The target is vacuolar proton pump subunit F from Nosema bombycis: MPNKTQIGIIGDEDTLNGFMIAGIPHGPNLVQVSPSTHEDDLKTIFSTLVRMKGLSILLVSDFVSKKIKEEIEKHNSKELPFVFVIPSRNEGQKDEE

The starting binder is an antibody Fv: VH: QVQLQESGPGLVAPSQSLSITCTVSGFSLTDYNVNWVRQPPGKGLEWLGMITDSGSTSYNSALKSRLSISKDNSKSQVFLKMNSLHTDDTARYYCARSEDAHFAYWGQGTTLTVSS VL: DIVLTQSPASLSASVGETVTITCRASGNINILLAWYQQKQGKSPQLLVYSATDLADGVPSRFSGSGSGTQYSLKINSLQPEDFGSYYCQHLINRIFTFGGGTKLEIK

The two are predicted to dock like this:
């Protein structure tokens, strides 16, 4: 079994629930954040997940990616787990314009 | 080999100021964040503050008005200053290097006693 | 501000027993939770980071789990060297917070 077989997710509650309903098990690889989550926390969460053992793909909600765009771009230029930006299930309407 | 070592005055009178130095080796202060943590005798750990690789700081909100953290990258030293000391500030003071969100490397700590 | 409440505050157990220490947050927190062991007179030592990842050199009898507001450290088959104090710690909004600690004593 390869050492990069899991998917990580950084997103809002509805996004994570959608993936769990689709069969992704709940665990530390699924990190719930909100539009009010501080940018520095998002950067730390991101760097933590990209170093997580066994992670091959990291999915990042759109509202998160806007706050950590440089970190994602810098990471994707290397040979670490590949990062994809996904739409928010609710597009973060409550707190973001 | 990553190492951190604290040095301080040992004994200080109330109302005076504390200055403790953390000397690091095996890594550069331009690459890692350094934190201060204290532990009163027989009690738990209390985070005091952090200085980042870029030099920004954050502090325990309850102590922020009395704390200042600075560093000298060329000397590999991090400094903790605390003003207006109370007897409650009696503790062992540690410096620790953080990785993302955890402390893998700690100094041995230095004891401060605040006593008249 | 987020408060971390550890339970129990103290615990007595025998060698060979399995124990669980819990850390409860006053609000929803991220996976940025760590566990430390501290033996009397020594500096804290990292056991677990990112809620579930064992630090290098930590025996596999230690395991971390949890999500949301509830996190646990489990120690299977206690050894004599496992007695001491245990702390959880979290990072949120650039502030590190420690739990109040759990003292694990030999019965």
């Amino acid at each position: 079994m390869p050492n990069k077989t899991q998917i990580g997710i950084i997103g809002d509650e509805d996004t994570l629930n959608g993936f769990m309903i689709a069969g992704i098990p709940h665990g530390p690889n699924l990190v719930q954040v909100s539009p009010s989550t501080h940018e520095d926390d998002l950067k730390t969460i991101f760097s933590t997940l990209v170093r997580m053992k066994g992670l091959s793909i990291l999915l990042v909600s759109d509202f998160v990616s806007k706050k950590i765009k440089e970190e994602i771009e810098k990471h994707n230029s290397k040979e670490l787990p590949f990062v994809f930006v996904i739409p928010s299930r609710n597009e973060g309407q409550k707190d973001e314009e | 080999q990553v190492q951190l070592q604290e040095s301080g005055p040992g004994l200080v009178a109330p109302s005076q100021s504390l200055s403790i130095t953390c000397t690091v080796s095996g890594f550069s202060l331009t690459d890692y964040n350094v934190n201060w943590v204290r532990q009163p005798p027989g009690k738990g750990l209390e985070w005091l503050g952090m200085i980042t690789d870029s030099g920004s700081t954050s502090y325990n909100s309850a102590l922020k008005s009395r704390l200042s953290i600075s560093k000298d990258n060329s000397k590999s030293q991090v400094f903790l200053k605390m003003n207006s000391l109370h007897t409650d500030d009696t503790a062992r003071y540690y410096c620790a290097r953080s990785e993302d969100a955890h402390f893998a490397y700690w100094g041995q700590g230095t004891t401060l006693t605040v006593s008249s | 501000d987020i408060v971390l409440t550890q339970s129990p505050a103290s615990l007595s157990a025998s060698v060979g027993e399995t124990v669980t220490i819990t850390c409860r947050a006053s609000g929803n927190i991220n996976i940025l939770l760590a566990w430390y062991q501290q033996k009397q007179g020594k500096s804290p030592q990292l056991l677990v980071y990112s809620a579930t990842d064992l630090a290098d050199g930590v025996p596999s009898r230690f395991s971390g789990s949890g999500s949301g507001t509830q996190y646990s450290l489990k120690i299977n088959s206690l050894q004599p060297e496992d007695f001491g104090s245990y702390y959880c710690q979290h990072l949120i909004n650039r502030i590190f917070t420690f739990g109040g600690g759990t003292k694990l004593e030999i019965k």

The site comprises helical target residues Asp40, Asp41, Thr44, Ile45, Ser47, Thr48, Leu49 and Arg51, strand residue Val31, and loop residues Pro28, His38 and Met52. Binder residues are marked heavy or light, and numbering is sequential along each chain. All structures and binding effects here are computed estimates that await experimental confirmation.

Each design is compared with the parent sequence, the best so far, and its edits are dropped unless noted.

## Design 1

Light Ile31→Leu changes a CDR-L1 residue that rests against target Pro28, Val31 and Leu49. The edit is predicted to strongly disfavor binding. No reliable pose emerges. Both side chains are equally large and hydrophobic, so shape may matter.

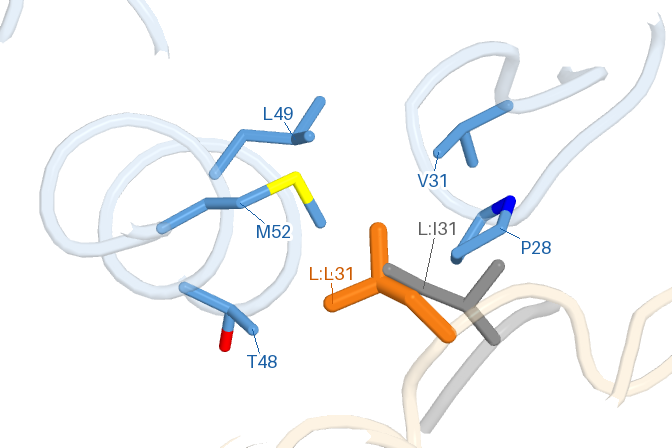
Light Ile31→Leu near target Pro28, Val31 and Leu49, with the old side chain gray, the new one orange and target residues blue. Only one of the repeated predictions is pictured each time, with dashes for its possible hydrogen bonds; the description keeps to bonds found in a majority of the models.

## Design 2

Light Ile31→Phe + Ile92→Asp + Arg94→Asn pairs that position with two in CDR-L3, where light Ile92 grazes target Asp41 and light Arg94 forms a salt bridge with target Asp40. Next to the parent sequence, this variant is predicted to bind far worse. Its pose is uncertain, but adding negative charge and removing positive charge near two aspartates plausibly hurts.

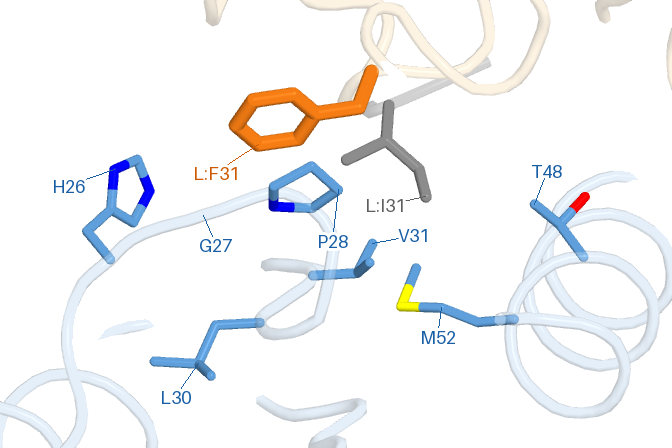
Light Ile31→Phe near target His26, Gly27 and Pro28.

## Design 3

Light Ile31→Phe alone replaces the side chain lying on target Pro28, Val31 and Leu49. Predicted affinity hardly moves. The ring finds alternative packing on target His26, Gly27 and Pro28, which may compensate. This points to the CDR-L3 edits in design 2's loss.

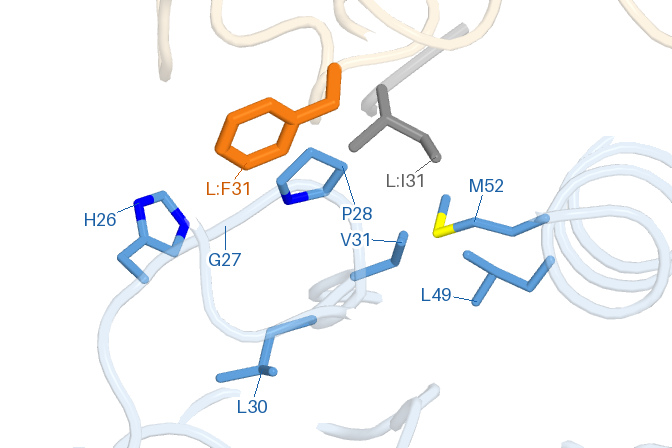
Light Ile31→Phe beside target His26, Gly27, Pro28 and Val31.

## Design 4

Light Ile31→Val + Leu91→Met shortens the same residue and replaces a CDR-L3 leucine that contacts target Thr44. Predicted affinity stands far below that of the parent sequence. With no dependable pose, the loss cannot be assigned to either edit.

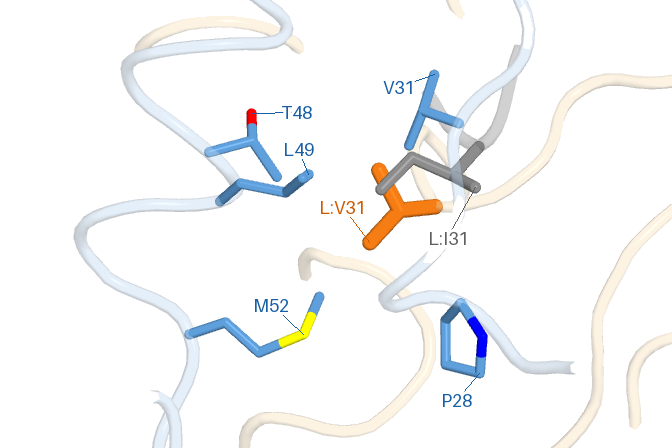
Light Ile31→Val near target Pro28, Val31 and Leu49.

## Design 5

Light Leu91→Phe puts a ring where leucine meets target Thr44. This is predicted to disfavor binding. The model settles on no clear pose, though the ring may be too bulky beside the helix.

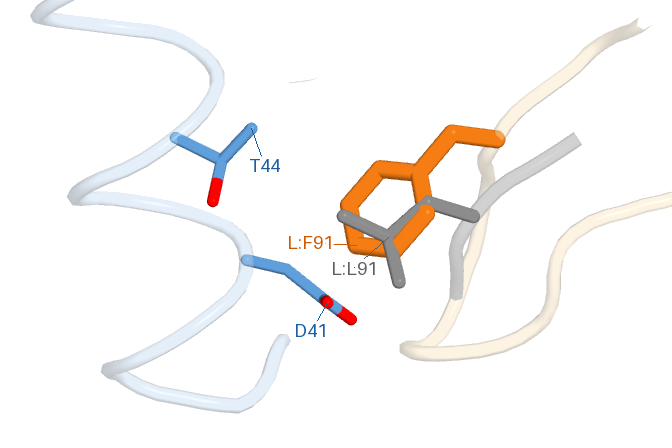
Light Leu91→Phe near target Asp41 and Thr44.

## Design 6

Light Ile92→Arg + Asn93→Arg changes two neighbors of target Asp41: the isoleucine brushes it, and the asparagine's backbone hydrogen-bonds to it. The variant is predicted to bind better and becomes the parent sequence.

Both contacts persist, and light Arg93 also packs against target His38. Added positive charge probably suits the nearby aspartates, although neither arginine forms a salt bridge and their contributions cannot be separated.

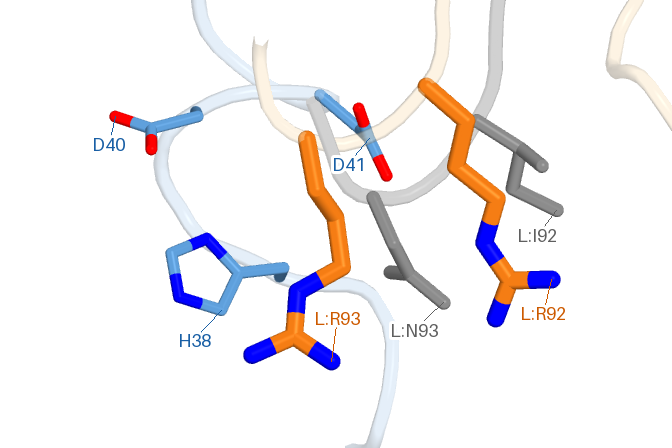
Light Ile92→Arg + Asn93→Arg near target His38, Asp40 and Asp41.

## Design 7

In heavy Ala101→Ser + light Arg94→Asn, the CDR-H3 alanine lightly touches target Thr44, while the arginine now simply packs against target Asp40. Predicted affinity moves downward. The serine grazes target Thr44 and Thr48, and the asparagine hydrogen-bonds to target Asp40. That bond may not repay the lost charge, though the serine could also be responsible.

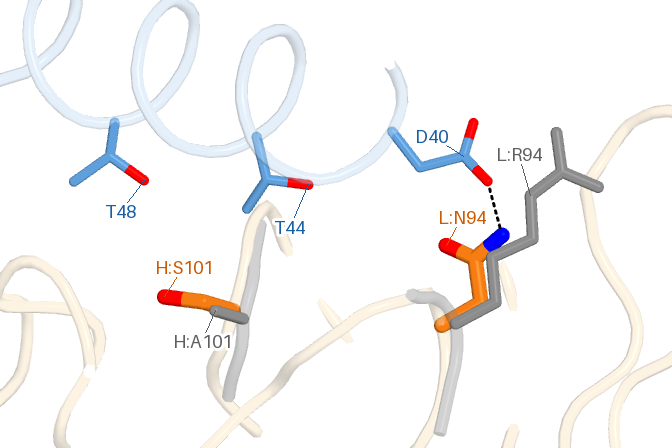
Heavy Ala101→Ser + light Arg94→Asn near target Asp40, Thr44 and Thr48.

## Design 8

Heavy Asp100→Tyr + light Leu32→Arg + light Leu91→Trp enlarges three residues. The CDR-H3 aspartate hydrogen-bonds to target Ser47 and forms a salt bridge with target Arg51. Light Leu32, in CDR-L1, covers target Thr44, Ile45 and Thr48, and light Leu91 skims target Thr44.

Computed affinity stands far below that of the parent sequence. No convincing pose remains, and either crowding or the missing salt bridge could explain it.

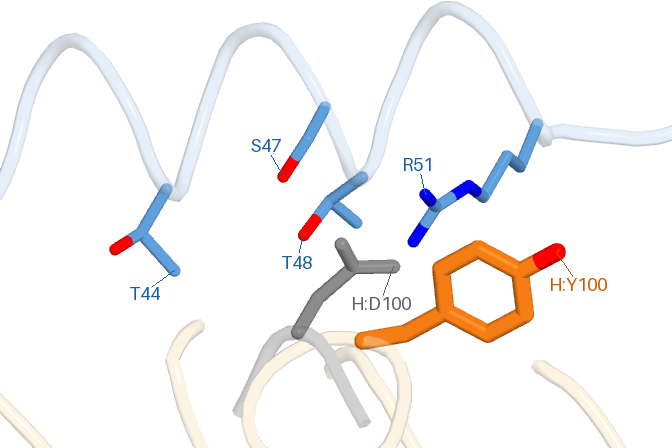
Heavy Asp100→Tyr laid onto the earlier design's pose, near target Ser47 and Arg51.

## Design 9

Light Arg94→Lys swaps the basic residue lying against target Asp40. Its predicted influence on binding is about neutral. Lysine keeps the contact and the charge, suggesting that arginine's particular shape is dispensable.

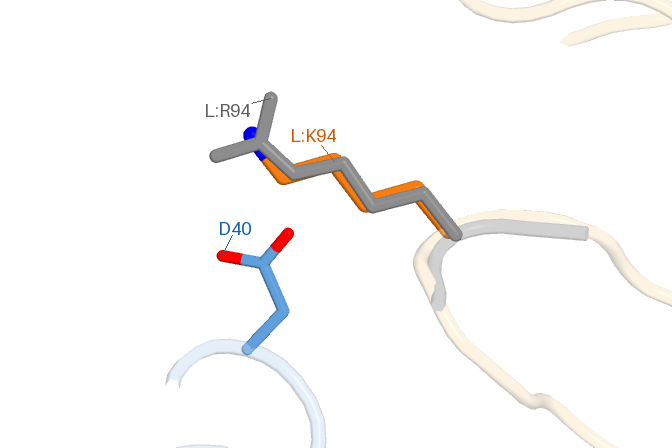
Light Arg94→Lys beside target Asp40.

## Design 10

Light Leu33→Phe alters a CDR-L1 residue with no steady target contact. The variant is predicted to bind better than the parent sequence and takes its place.

The phenylalanine makes no steady contact either, but light Ile31 gains packing on target Thr48, Leu49 and Met52. Meanwhile, light Asn30 loses target Ile45 and a hydrogen bond to the backbone of target Gln32, and light Arg93 leaves target His38. The ring probably acts indirectly, by repositioning its loop.

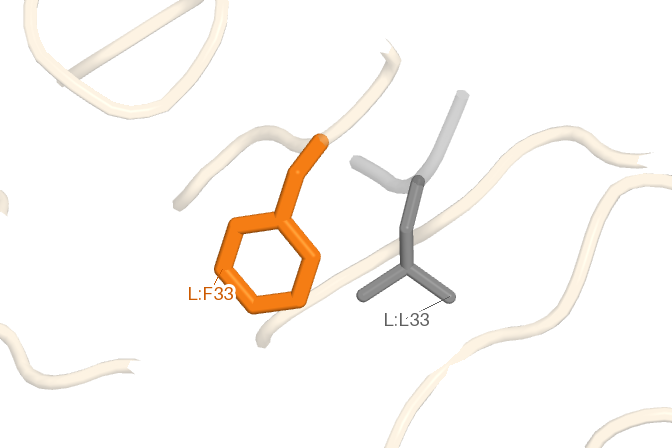
Light Leu33→Phe, with no target residue close enough to be drawn.

## Design 11

Heavy Asp100→Gln + light Ile31→His replaces both the partner of target Ser47 and Arg51 and the isoleucine nestled among target Pro28, Val31, Thr48, Leu49 and Met52. Predicted affinity falls sharply.

The binder adopts a different pose, with the glutamine on target Val31, Ile45 and Thr48 and the histidine hydrogen-bonded to target Gln32. Losing a salt bridge and a hydrophobic contact together likely unseats it.

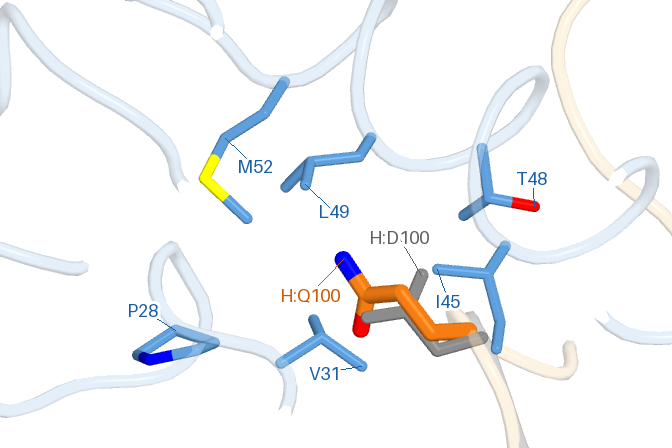
Heavy Asp100→Gln near target Val31, Ile45 and Thr48, with the old binder laid onto the new pose.

## Design 12

Light Ser50→Gln + Ala51→Val + Asp53→Leu remodels CDR-L2. The serine grazes target Thr48, the alanine touches target Pro28, and the aspartate meets target Met52 and Lys53, hydrogen-bonding to the latter's backbone. Predicted affinity stands above that of the parent sequence, so all three edits carry forward.

The glutamine packs against target Thr48 and the leucine against target Pro28, while the valine has no steady contact. Light Arg93 regains target His38, but light Ile31 loses target Pro28 and Leu49, and light Asn30 loses target Val31. Longer reach and a nonpolar partner for proline may help, though no edit is isolated.

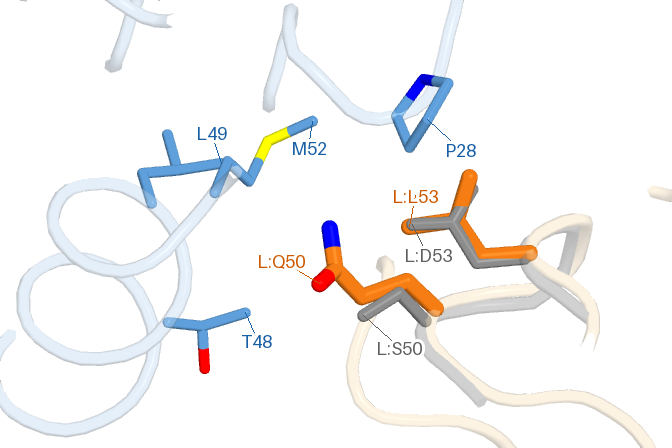
Light Ser50→Gln + Asp53→Leu near target Pro28 and Thr48, with the old binder laid onto the new pose.

## Design 13

Light Gln50→Thr + Arg93→Pro changes the residue on target Thr48 and the one engaging target His38 and Asp41. The pair is predicted to strongly disfavor binding. Threonine still reaches target Thr48, but proline merely rests on target Asp41. It has neither a charge nor a backbone NH to donate a hydrogen bond, making it the likelier cause.

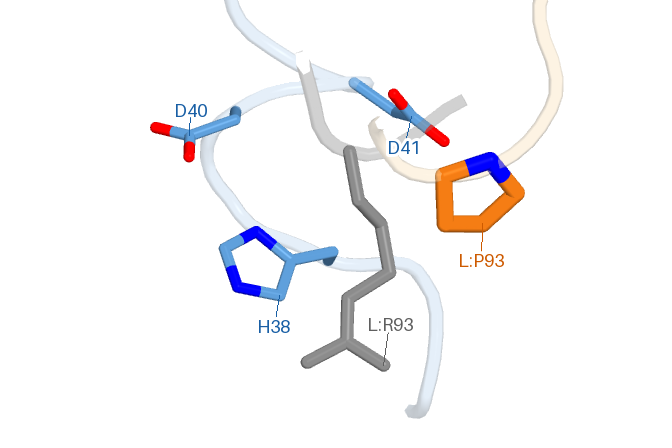
Light Arg93→Pro near target His38, Asp40 and Asp41.

## Design 14

In light Leu32→His + Leu91→Ile, the first leucine sits on target Thr44 and Ile45, and the second brushes target Asp41 and Thr44. The variant is predicted to bind worse than the parent sequence. Histidine keeps those contacts and adds a hydrogen bond to target Thr48, while isoleucine has no steady contact. Burying a polar ring may cost more than the bond returns, but either edit could matter.

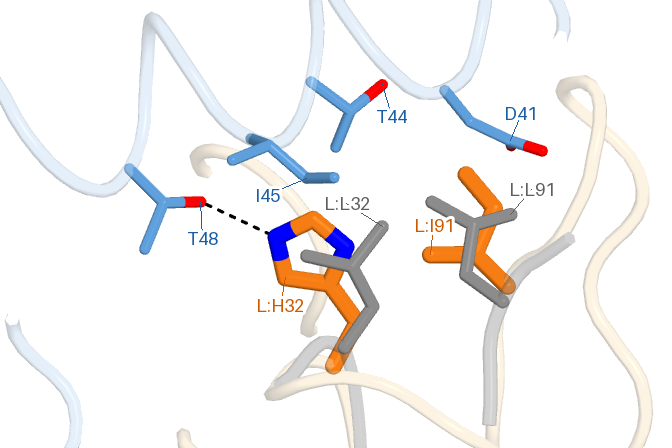
Light Leu32→His + Leu91→Ile near target Asp41, Thr44, Ile45 and Thr48.

## Design 15

Light Arg93→Tyr replaces the residue that packs on target His38 and hydrogen-bonds through its backbone to target Asp41. Modelled affinity moves steeply downward. Tyrosine preserves both interactions, and elsewhere target Pro28 passes from light Leu53 to light Ile31. The contacts explain little, which suggests that the positive charge itself matters.

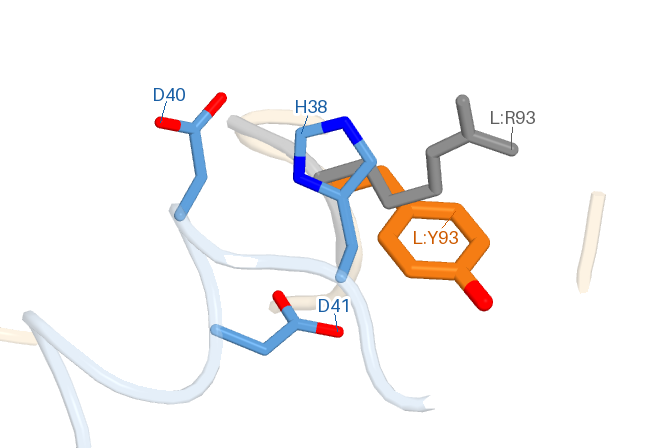
Light Arg93→Tyr near target His38, Asp40 and Asp41.

## Design 16

Heavy Asp100→Leu + light Ile31→Val + light Arg94→Gln changes the partners of target Arg51, Val31 and Asp40, respectively. Predicted affinity stands far below that of the parent sequence.

The pose shifts: the leucine moves onto target Val31, Ile45 and Thr48, the valine meets target Gln32, and the glutamine stays on target Asp40. Heavy Asp53 takes over the salt bridge to target Arg51, but light Leu32 loses target Thr44 and light Gln50 loses target Thr48. The original aspartate may help hold the binder in register.

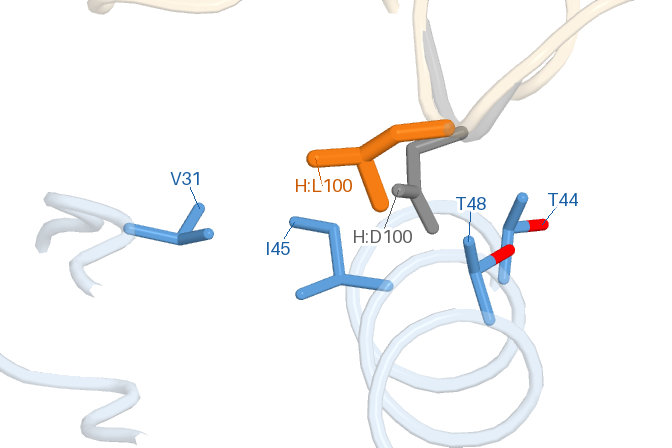
Heavy Asp100→Leu near target Val31, Ile45 and Thr48, with the old binder laid onto the new pose.

## Design 17

Light Leu32→Tyr enlarges the side chain on target Thr44 and Ile45. It is predicted to strongly disfavor binding. Tyrosine keeps both contacts and adds target Thr48, but light Leu53 loses target Pro28. As with histidine, a polar ring may fit this spot poorly despite touching more of it.

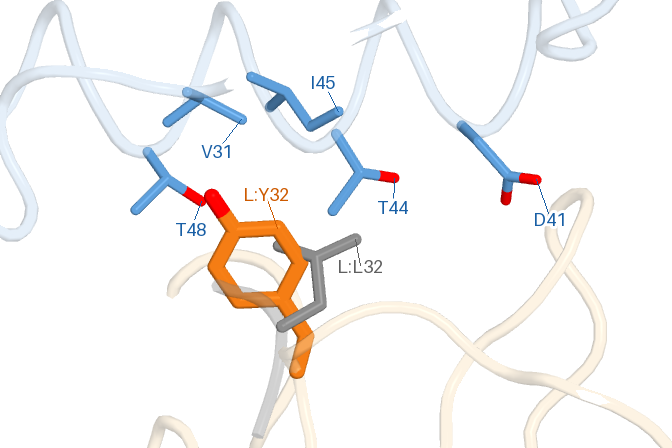
Light Leu32→Tyr near target Thr44, Ile45 and Thr48.

## What the target wants

Design 12 is the best overall, with a confidently modelled interface and far better predicted binding than the start. It carries light Leu33→Phe + Ser50→Gln + Ala51→Val + Asp53→Leu + Ile92→Arg + Asn93→Arg.

Its sequence is: VH: QVQLQESGPGLVAPSQSLSITCTVSGFSLTDYNVNWVRQPPGKGLEWLGMITDSGSTSYNSALKSRLSISKDNSKSQVFLKMNSLHTDDTARYYCARSEDAHFAYWGQGTTLTVSS VL: DIVLTQSPASLSASVGETVTITCRASGNINILFAWYQQKQGKSPQLLVYQVTLLADGVPSRFSGSGSGTQYSLKINSLQPEDFGSYYCQHLRRRIFTFGGGTKLEIK

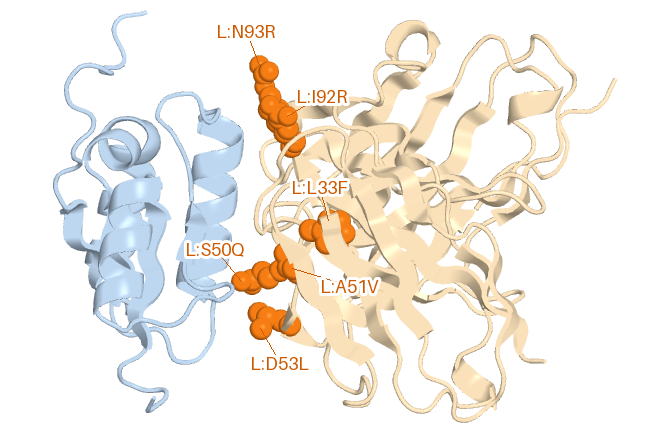
The final complex, with the target pale blue, the binder pale orange and side chains that differ from the start as orange spheres.

The predictions favor positive charge facing target His38, Asp40 and Asp41: arginine at light 93, introduced together with light Arg92, and arginine or lysine at light 94. They also favor keeping heavy Asp100 for target Ser47 and Arg51, although it is only ever replaced alongside other edits.

Between these charged regions, the predictions favor nonpolar packing, with light Leu32 on target Thr44 and Ile45 and light Ile31 on target Val31. Light Phe33 appears to support that loop. Light Gln50 on target Thr48 and light Leu53 on target Pro28 are favored as a set with light Val51.

The predictions argue against leucine at light 31, rings at light 32 or 91, and removing charge from heavy 100, light 93 or light 94. An extra contact or hydrogen bond is no guarantee of better predicted binding.